# Swapping side chains on a nanobody against a bacterial TIR domain protein

The target is a bacterial CD-NTase-associated protein 12/Pycsar effector protein TIR domain-containing protein.

Target sequence: MKSSDVKNVQRVLKVLYRARDLLPFLDDRKRQQAPRPENIRKVFIVHGRNDTLKVSVARLLEKVNLKPIILHEQPNLGRTIIEKFLDYSDVAFAVILLTGDDRGGPAQDPPEKYRLRARQNVILELGYFIRALGRKRVAAIYQQDVEIPSDYSGVLFIPHDESGIWQLRLAKEIRASGIRVDLNKL

Starting nanobody, numbered sequentially rather than by an antibody scheme: QVQLVESGGGLVQAGGSLKVSCAASGRTSSIEMMAWFRQAPGKEREFVSGIDRDLNTQYADSVKGRFTISRDNTKNTVSLQMDSLKPEDTAVYYCAASTVIDEILSEERLYGYWGQGTQVTVSS

All structures and all shifts in binding described here are computed predictions, and none has been checked by experiment.

## Variant 1: E103→D and I104→K

Both swaps fall in the binder's CDR3 loop, where E103 forms a salt bridge with target K84 and I104 rests against target H72.

Computed binding goes up, and this variant becomes the running best. D103 keeps the salt bridge and adds contact with target L71, a backbone hydrogen bond to I70, and hydrogen bonds to the backbone and side chain of H72. Binder K104 still lies against that histidine. The shorter acid probably lets the loop sit closer to the target, though the two swaps cannot be credited separately.

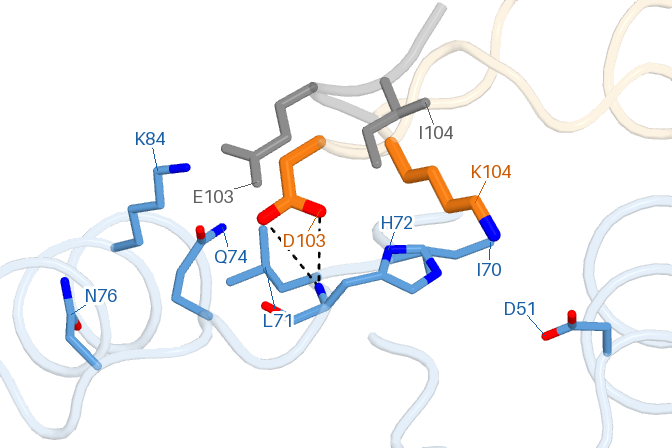
E103→D and I104→K, with old side chains in gray, new ones in orange, and target residues including I70, L71, H72 and K84 in blue. In every panel, a dashed line is a polar contact in that particular model; the description keeps to bonds found in a majority of the models.

## Variant 2: V100→R and Y111→S

In CDR3, V100 sits against target E62, P68 and I70, while Y111 only grazes target R59.

The predicted effect is strongly negative, so neither swap is kept. The binder can no longer be placed reliably, which leaves its new contacts unknown. A long, charged arginine may fit poorly on the nonpolar surface of P68 and I70.

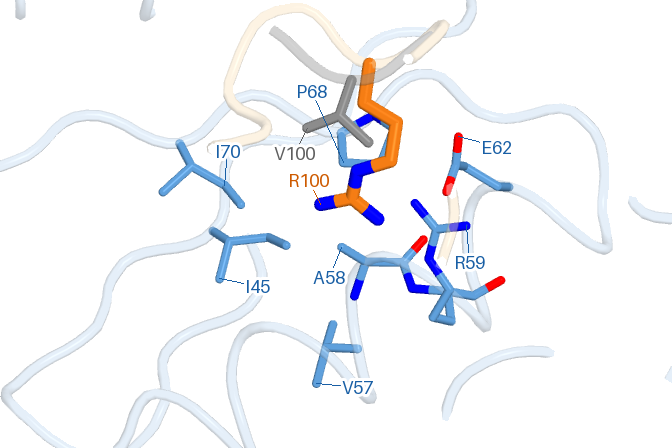
V100→R laid onto the running best's pose, near target E62, P68 and I70.

## Variant 3: D103→Y and G112→D

Binder D103 ties CDR3 to target I70, L71, H72 and K84. Further along the loop, G112 makes marginal contact with target R59.

This variant scores far below the running best and yields no trustworthy bound structure. Tyrosine cannot replace the salt bridge to K84, and aspartate may restrict a backbone that glycine leaves flexible. Either could contribute.

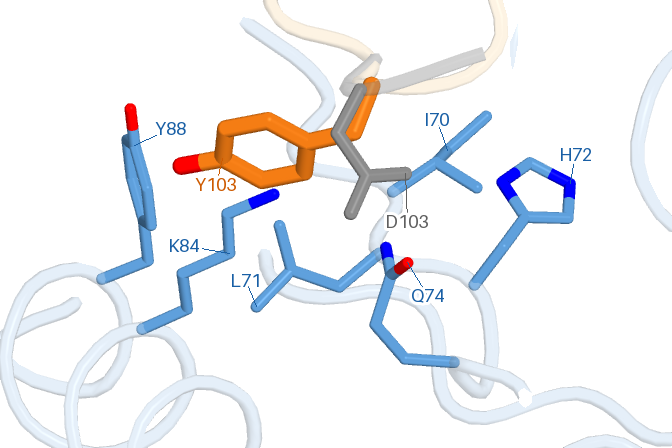
D103→Y overlaid on the running best's pose, with target L71, H72, K84 and Y88.

## Variant 4: D102→T, D103→H and R109→E

Within CDR3, D102 touches target I70 and hydrogen-bonds to H72, and D103 links target H72 and K84. Binder R109 hydrogen-bonds to target T52 and leans on V55.

Together the swaps are expected to reduce affinity sharply. T102 bonds to the backbone of target I70. H103 still touches target L71 and K84, but the aspartate's hydrogen bonds and salt bridge are gone. E109 keeps the V55 contact and gains a backbone hydrogen bond to target R59, yet brings its charge close to target D51. Lost polar bonds and repulsion between acids are both plausible causes.

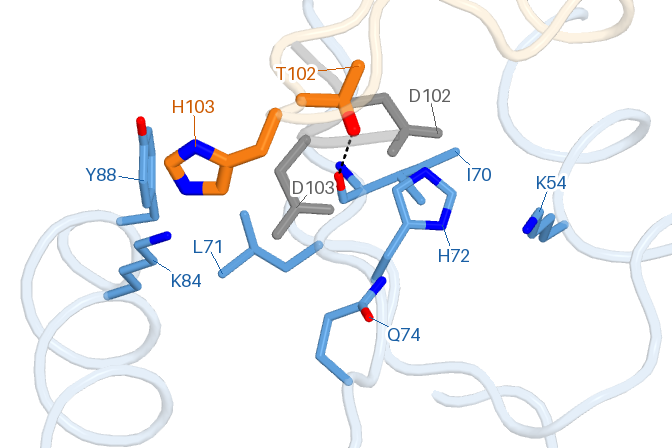
D103→H and D102→T beside target I70, L71, H72 and K84.

## Variant 5: S30→R, E107→Y and Y111→R

S30 in CDR1 makes a backbone hydrogen bond to target K67. In CDR3, E107 touches target V55 near the like-charged D51, and Y111 brushes target R59.

Computed binding goes down steeply, and the model settles on no dependable pose. The new arginines might be repelled by K67 and R59. Any relief from removing an acid near D51 appears insufficient.

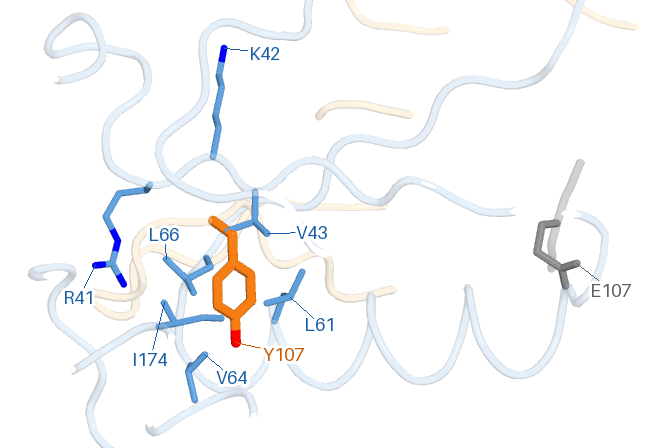
E107→Y superimposed on the running best's pose, with target R41, K42, L61 and L66 among the residues drawn.

## Variant 6: I101→Y and R109→Y

CDR3 residue I101 nestles among target K67, I69 and Y88, while its backbone pairs with those of P68 and I70, much as neighbouring β-strands do. Binder R109 contacts target T52 and V55.

The pair is expected to hurt badly. Where this binder would sit is uncertain, but a bulky ring at 101 could push the paired backbones apart. The swap at 109 may add its own cost.

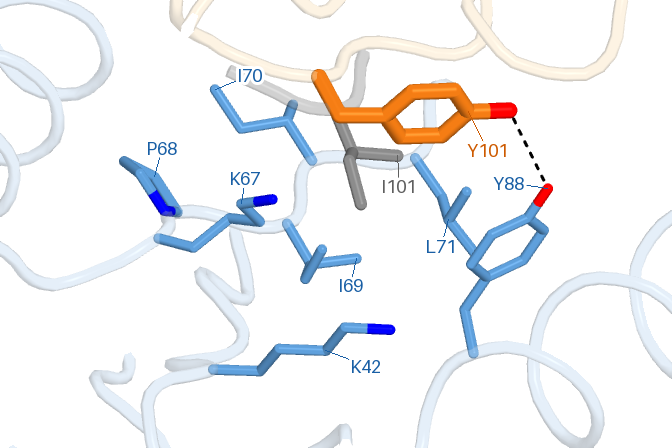
I101→Y among target K67, P68, I69, I70 and Y88.

## Variant 7: D54→H and D103→N

D54 in CDR2 just reaches target Y88. Binder D103, the partner of target H72 and K84, becomes a neutral amide of nearly the same shape.

The variant scores below the running best and is set aside. N103 keeps the bonds to the backbones of target I70 and H72, but loses the K84 salt bridge and the bond to the H72 side chain. H54 has no consistent contact, and binder S30 and T99 lose their bonds to target K67. This suggests that charge matters at 103 as well as shape, although that swap is not tested alone.

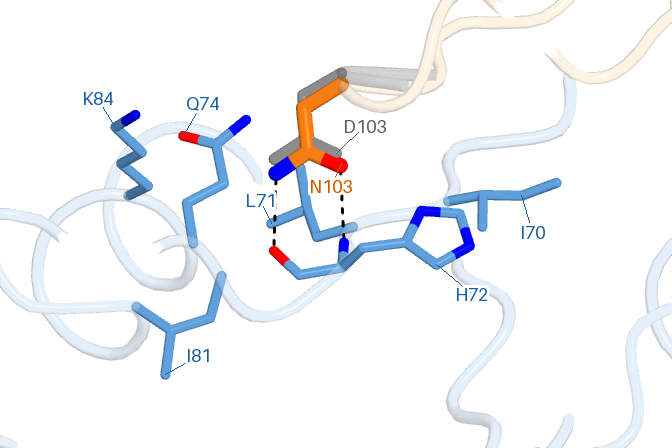
D103→N next to target I70, L71, H72 and K84.

## Variant 8: D103→I and G112→D

Isoleucine replaces the CDR3 aspartate that bonds to target H72 and K84. Binder G112, at the fringe of target R59, again becomes aspartate.

A large drop in computed binding follows, with no credible docked arrangement. An isoleucine side chain can make neither hydrogen bonds nor salt bridges. Since variant 3 also carries G112→D, that swap could be at fault in both.

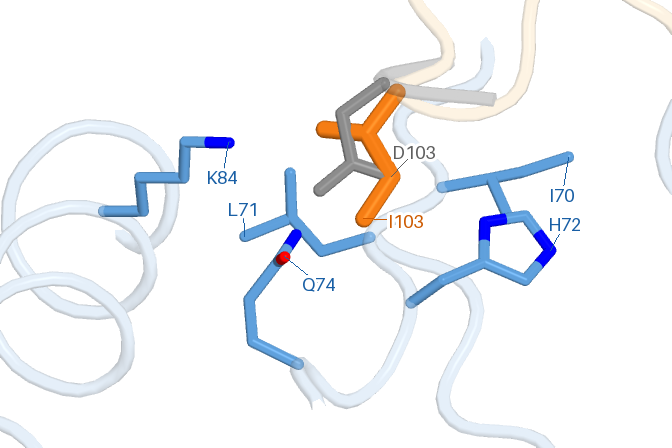
D103→I placed on the running best's pose, near target L71, H72 and K84.

## Variant 9: D102→E and E107→R

In CDR3, D102 contacts target I70 and H72, and E107 lies on target V55 close to D51. One acid grows longer and the other reverses its charge.

The predicted effect is heavily negative. An arginine near D51 looks attractive on paper, but target K54 is on the same helix and might repel it. The pose is too uncertain for contacts to explain the result.

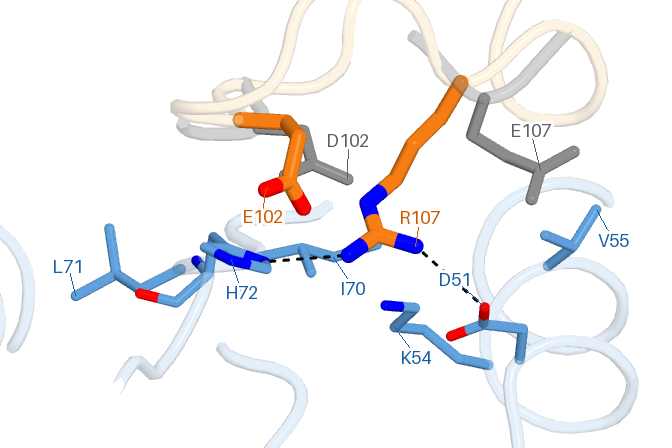
D102→E and E107→R with target D51, K54, V55, I70 and H72.

## Variant 10: S30→N, S98→D and K104→D

CDR1's S30 has a backbone hydrogen bond to target K67. In CDR3, S98 skims target R59 and E62, and K104 rests on target H72.

These swaps are expected to reduce affinity greatly, and no reliable complex emerges. Added negative charge could be unwelcome near target acids such as E62, but the cause is unresolved.

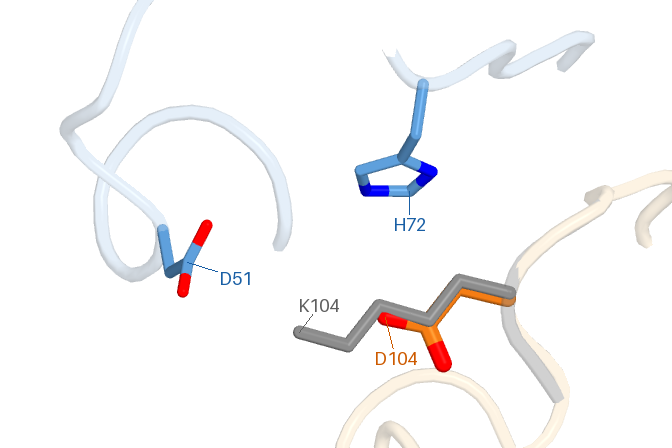
K104→D mapped onto the running best's pose, beside target D51 and H72.

## Variant 11: T99→R, D102→T and R109→K

All three positions are in CDR3. T99 hydrogen-bonds to target E62 and K67, D102 contacts target I70 and H72, and R109 contacts target T52 and V55.

The combination is expected to enhance affinity, and it becomes the running best, keeping D103 and K104. R99 lies along target E62 and hydrogen-bonds to N65. T102 bonds to the backbone of target I70, while K109 stays on target V55 and gains a backbone hydrogen bond to R59. Nearby, binder I101 picks up target K42, and D103 settles against H72 and K84, though it gives up its backbone bond to I70.

A positive side chain beside E62 and a snugger loop may explain the gain, but no swap is isolated. D102→T also appears in variant 4, so it does not ensure improvement.

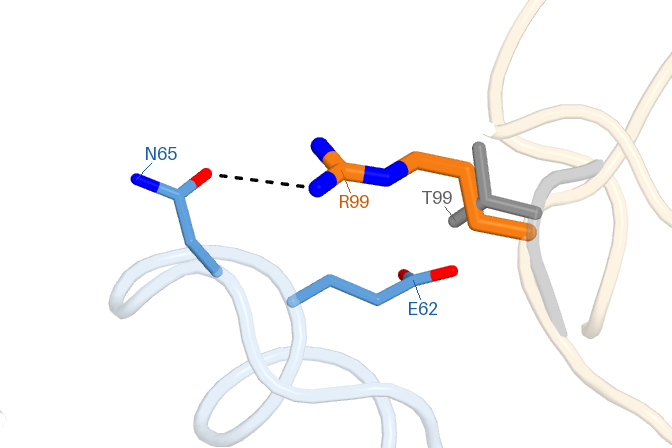
T99→R alongside target E62 and N65.

## Variant 12: R99→D, I101→P and T102→S

In the updated CDR3, R99 meets target E62 and N65, I101 pairs with the backbone of target P68 and I70, and T102 also bonds to I70.

Computed binding goes far down, leaving the binder without a well-defined position. Proline lacks the backbone NH used in strand pairing, and an aspartate at 99 would face the acidic E62. Both are likely liabilities.

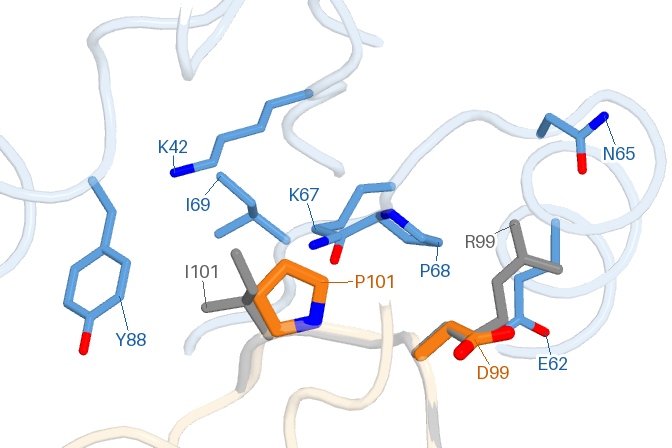
I101→P and R99→D laid over the running best's pose, with target E62, N65, P68 and I69.

## Variant 13: D103→R, K109→Y and Y111→T

CDR3's D103 holds target H72 and K84, K109 contacts target V55 and R59, and Y111 lightly touches that same arginine.

The result scores far below the running best. No new contacts can be assigned with confidence, but arginine at 103 would turn an attraction to K84 into a repulsion.

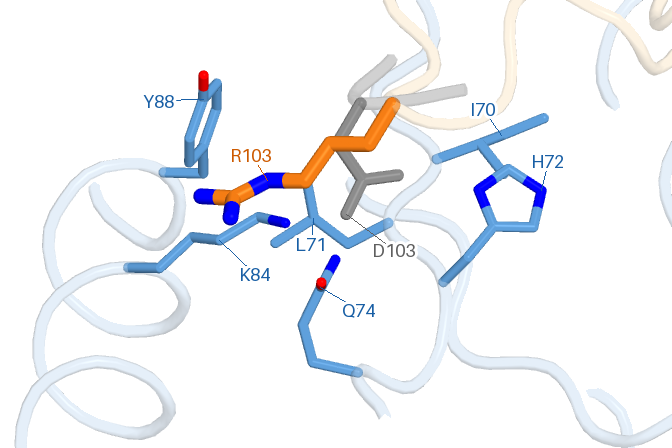
D103→R set on the running best's pose, near target H72, Q74 and K84.

## Variant 14: V100→G, K104→Y and L110→M

Binder V100 covers target P68 and I70. L110, also in CDR3, shares the I70 contact and makes a backbone hydrogen bond to target R59, while K104 lies on target H72.

The swaps are expected to hurt severely, and the bound geometry is unresolved. Glycine removes the nonpolar side chain at 100 and loosens the loop, and flexible methionine may cover I70 less well than leucine.

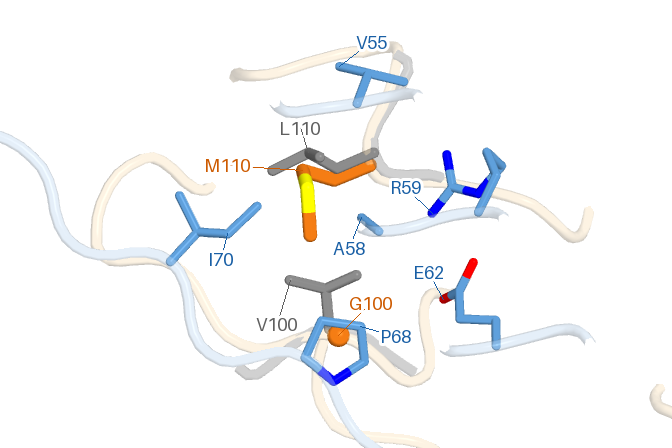
L110→M and V100→G overlaid on the running best's pose, with target V55, R59, P68 and I70.

## Variant 15: R99→K and I101→T

In CDR3, R99 reaches target E62 and N65, and the I101 side chain is surrounded by target K42, K67, I69 and Y88.

The predicted effect is large and negative, with no dependable model of the complex. Threonine keeps isoleucine's branching but is smaller and polar, so it probably fills this site poorly. Lysine keeps the charge at 99 but may miss the bond to N65.

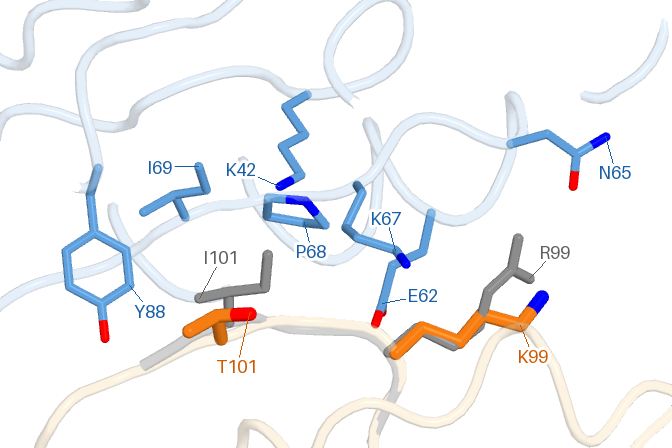
I101→T and R99→K on the running best's pose, among target K42, E62, N65, I69 and Y88.

## Variant 16: R99→T, V100→A and D103→G

Three CDR3 side chains shrink: R99 beside target E62 and N65, V100 on target P68 and I70, and D103 against target L71, H72 and K84.

Computed binding falls a long way, and the binder's placement is in doubt. An earlier running best accommodates threonine at 99, so suspicion falls more on reduced packing at 100 and the missing acid at 103.

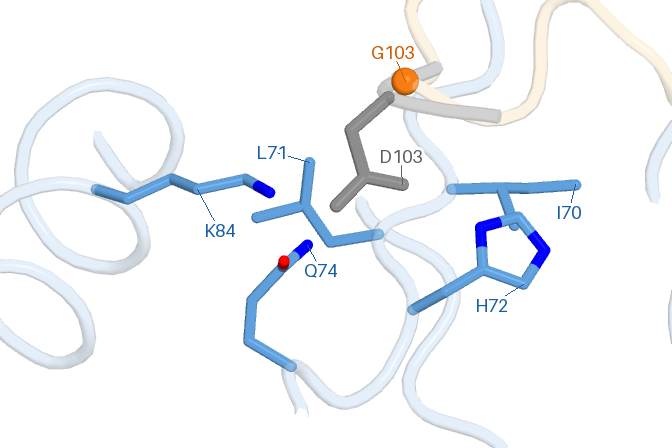
D103→G superimposed on the running best's pose, beside target L71, H72 and K84.

## Variant 17: R99→A, D103→H and K104→I

Binder R99 contacts target E62 and N65, and D103 bridges to target K84. K104, on target H72, returns to its starting isoleucine.

This set is expected to reduce affinity markedly and gives no convincing pose. Histidine at 103 lacks the aspartate's polar bonds in variant 4 and may do so here, while alanine at 99 has no side-chain donor for N65.

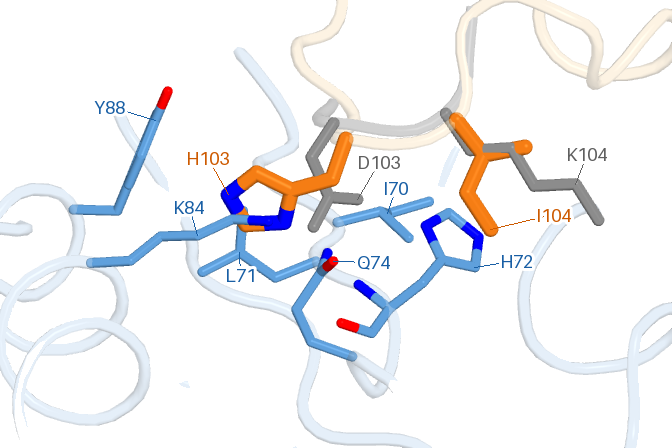
D103→H and K104→I laid onto the running best's pose, with target L71, H72 and K84.

## Variant 18: D103→I, K104→Q and E107→K

CDR3 residues D103, K104 and E107 all contact target H72 in the running best. D103 also forms a salt bridge with target K84, and E107 forms one with target K54 despite the nearby D51.

The variant scores far below the running best. Its contacts cannot be read reliably, but removing the acids from both salt bridges is a likely reason.

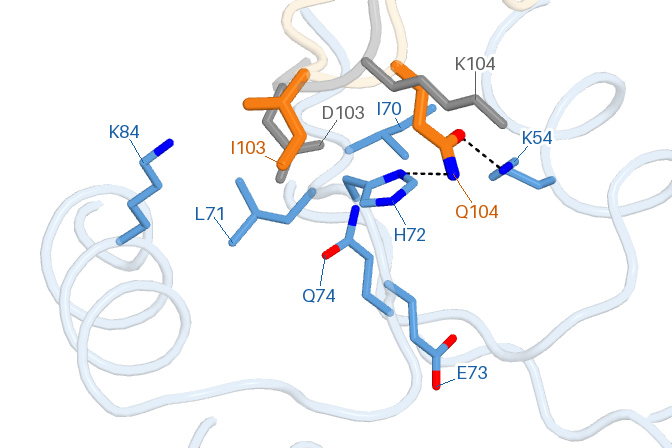
D103→I and K104→Q near target K54, L71, H72 and K84.

## The final design

The best design overall is variant 11, which carries T99→R, D102→T, E103→D, I104→K and R109→K. Its computed binding is far above that of the starting nanobody, and its interface is predicted with moderate confidence.

Final sequence: QVQLVESGGGLVQAGGSLKVSCAASGRTSSIEMMAWFRQAPGKEREFVSGIDRDLNTQYADSVKGRFTISRDNTKNTVSLQMDSLKPEDTAVYYCAASRVITDKLSEEKLYGYWGQGTQVTVSS

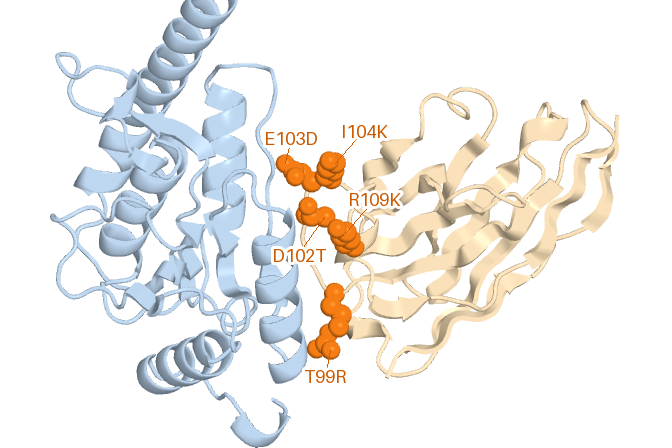
The whole final complex, with the target in pale blue, the binder in pale orange, and side chains that differ from the start as orange spheres.

## What this target wants from a binder

The predictions favor a CDR3 that runs along the target strand from K67 to I69 and continues toward H72. Binder I101 supplies backbone pairing and a branched nonpolar side chain for target I69 and Y88. Binder V100 and L110 add aliphatic cover over target I70.

Around this core, the predictions favor a short acid at binder 103, bonding to target H72 and K84. Every variant that replaces this aspartate has lower computed binding. The favored design also has arginine at 99 for target E62 and N65, threonine at 102 for the I70 backbone, and lysines at 104 and 109 against target H72 and V55. Binder E32 and E107 pair with target K67 and K54, respectively.

The predictions argue against a neutral or positive residue at 103, against proline, threonine or tyrosine at 101, and against shrinking or charging 100. They also discourage removing the acid at 107 or placing one at 99 or 109. Because every variant combines swaps, these preferences for individual positions remain inferences.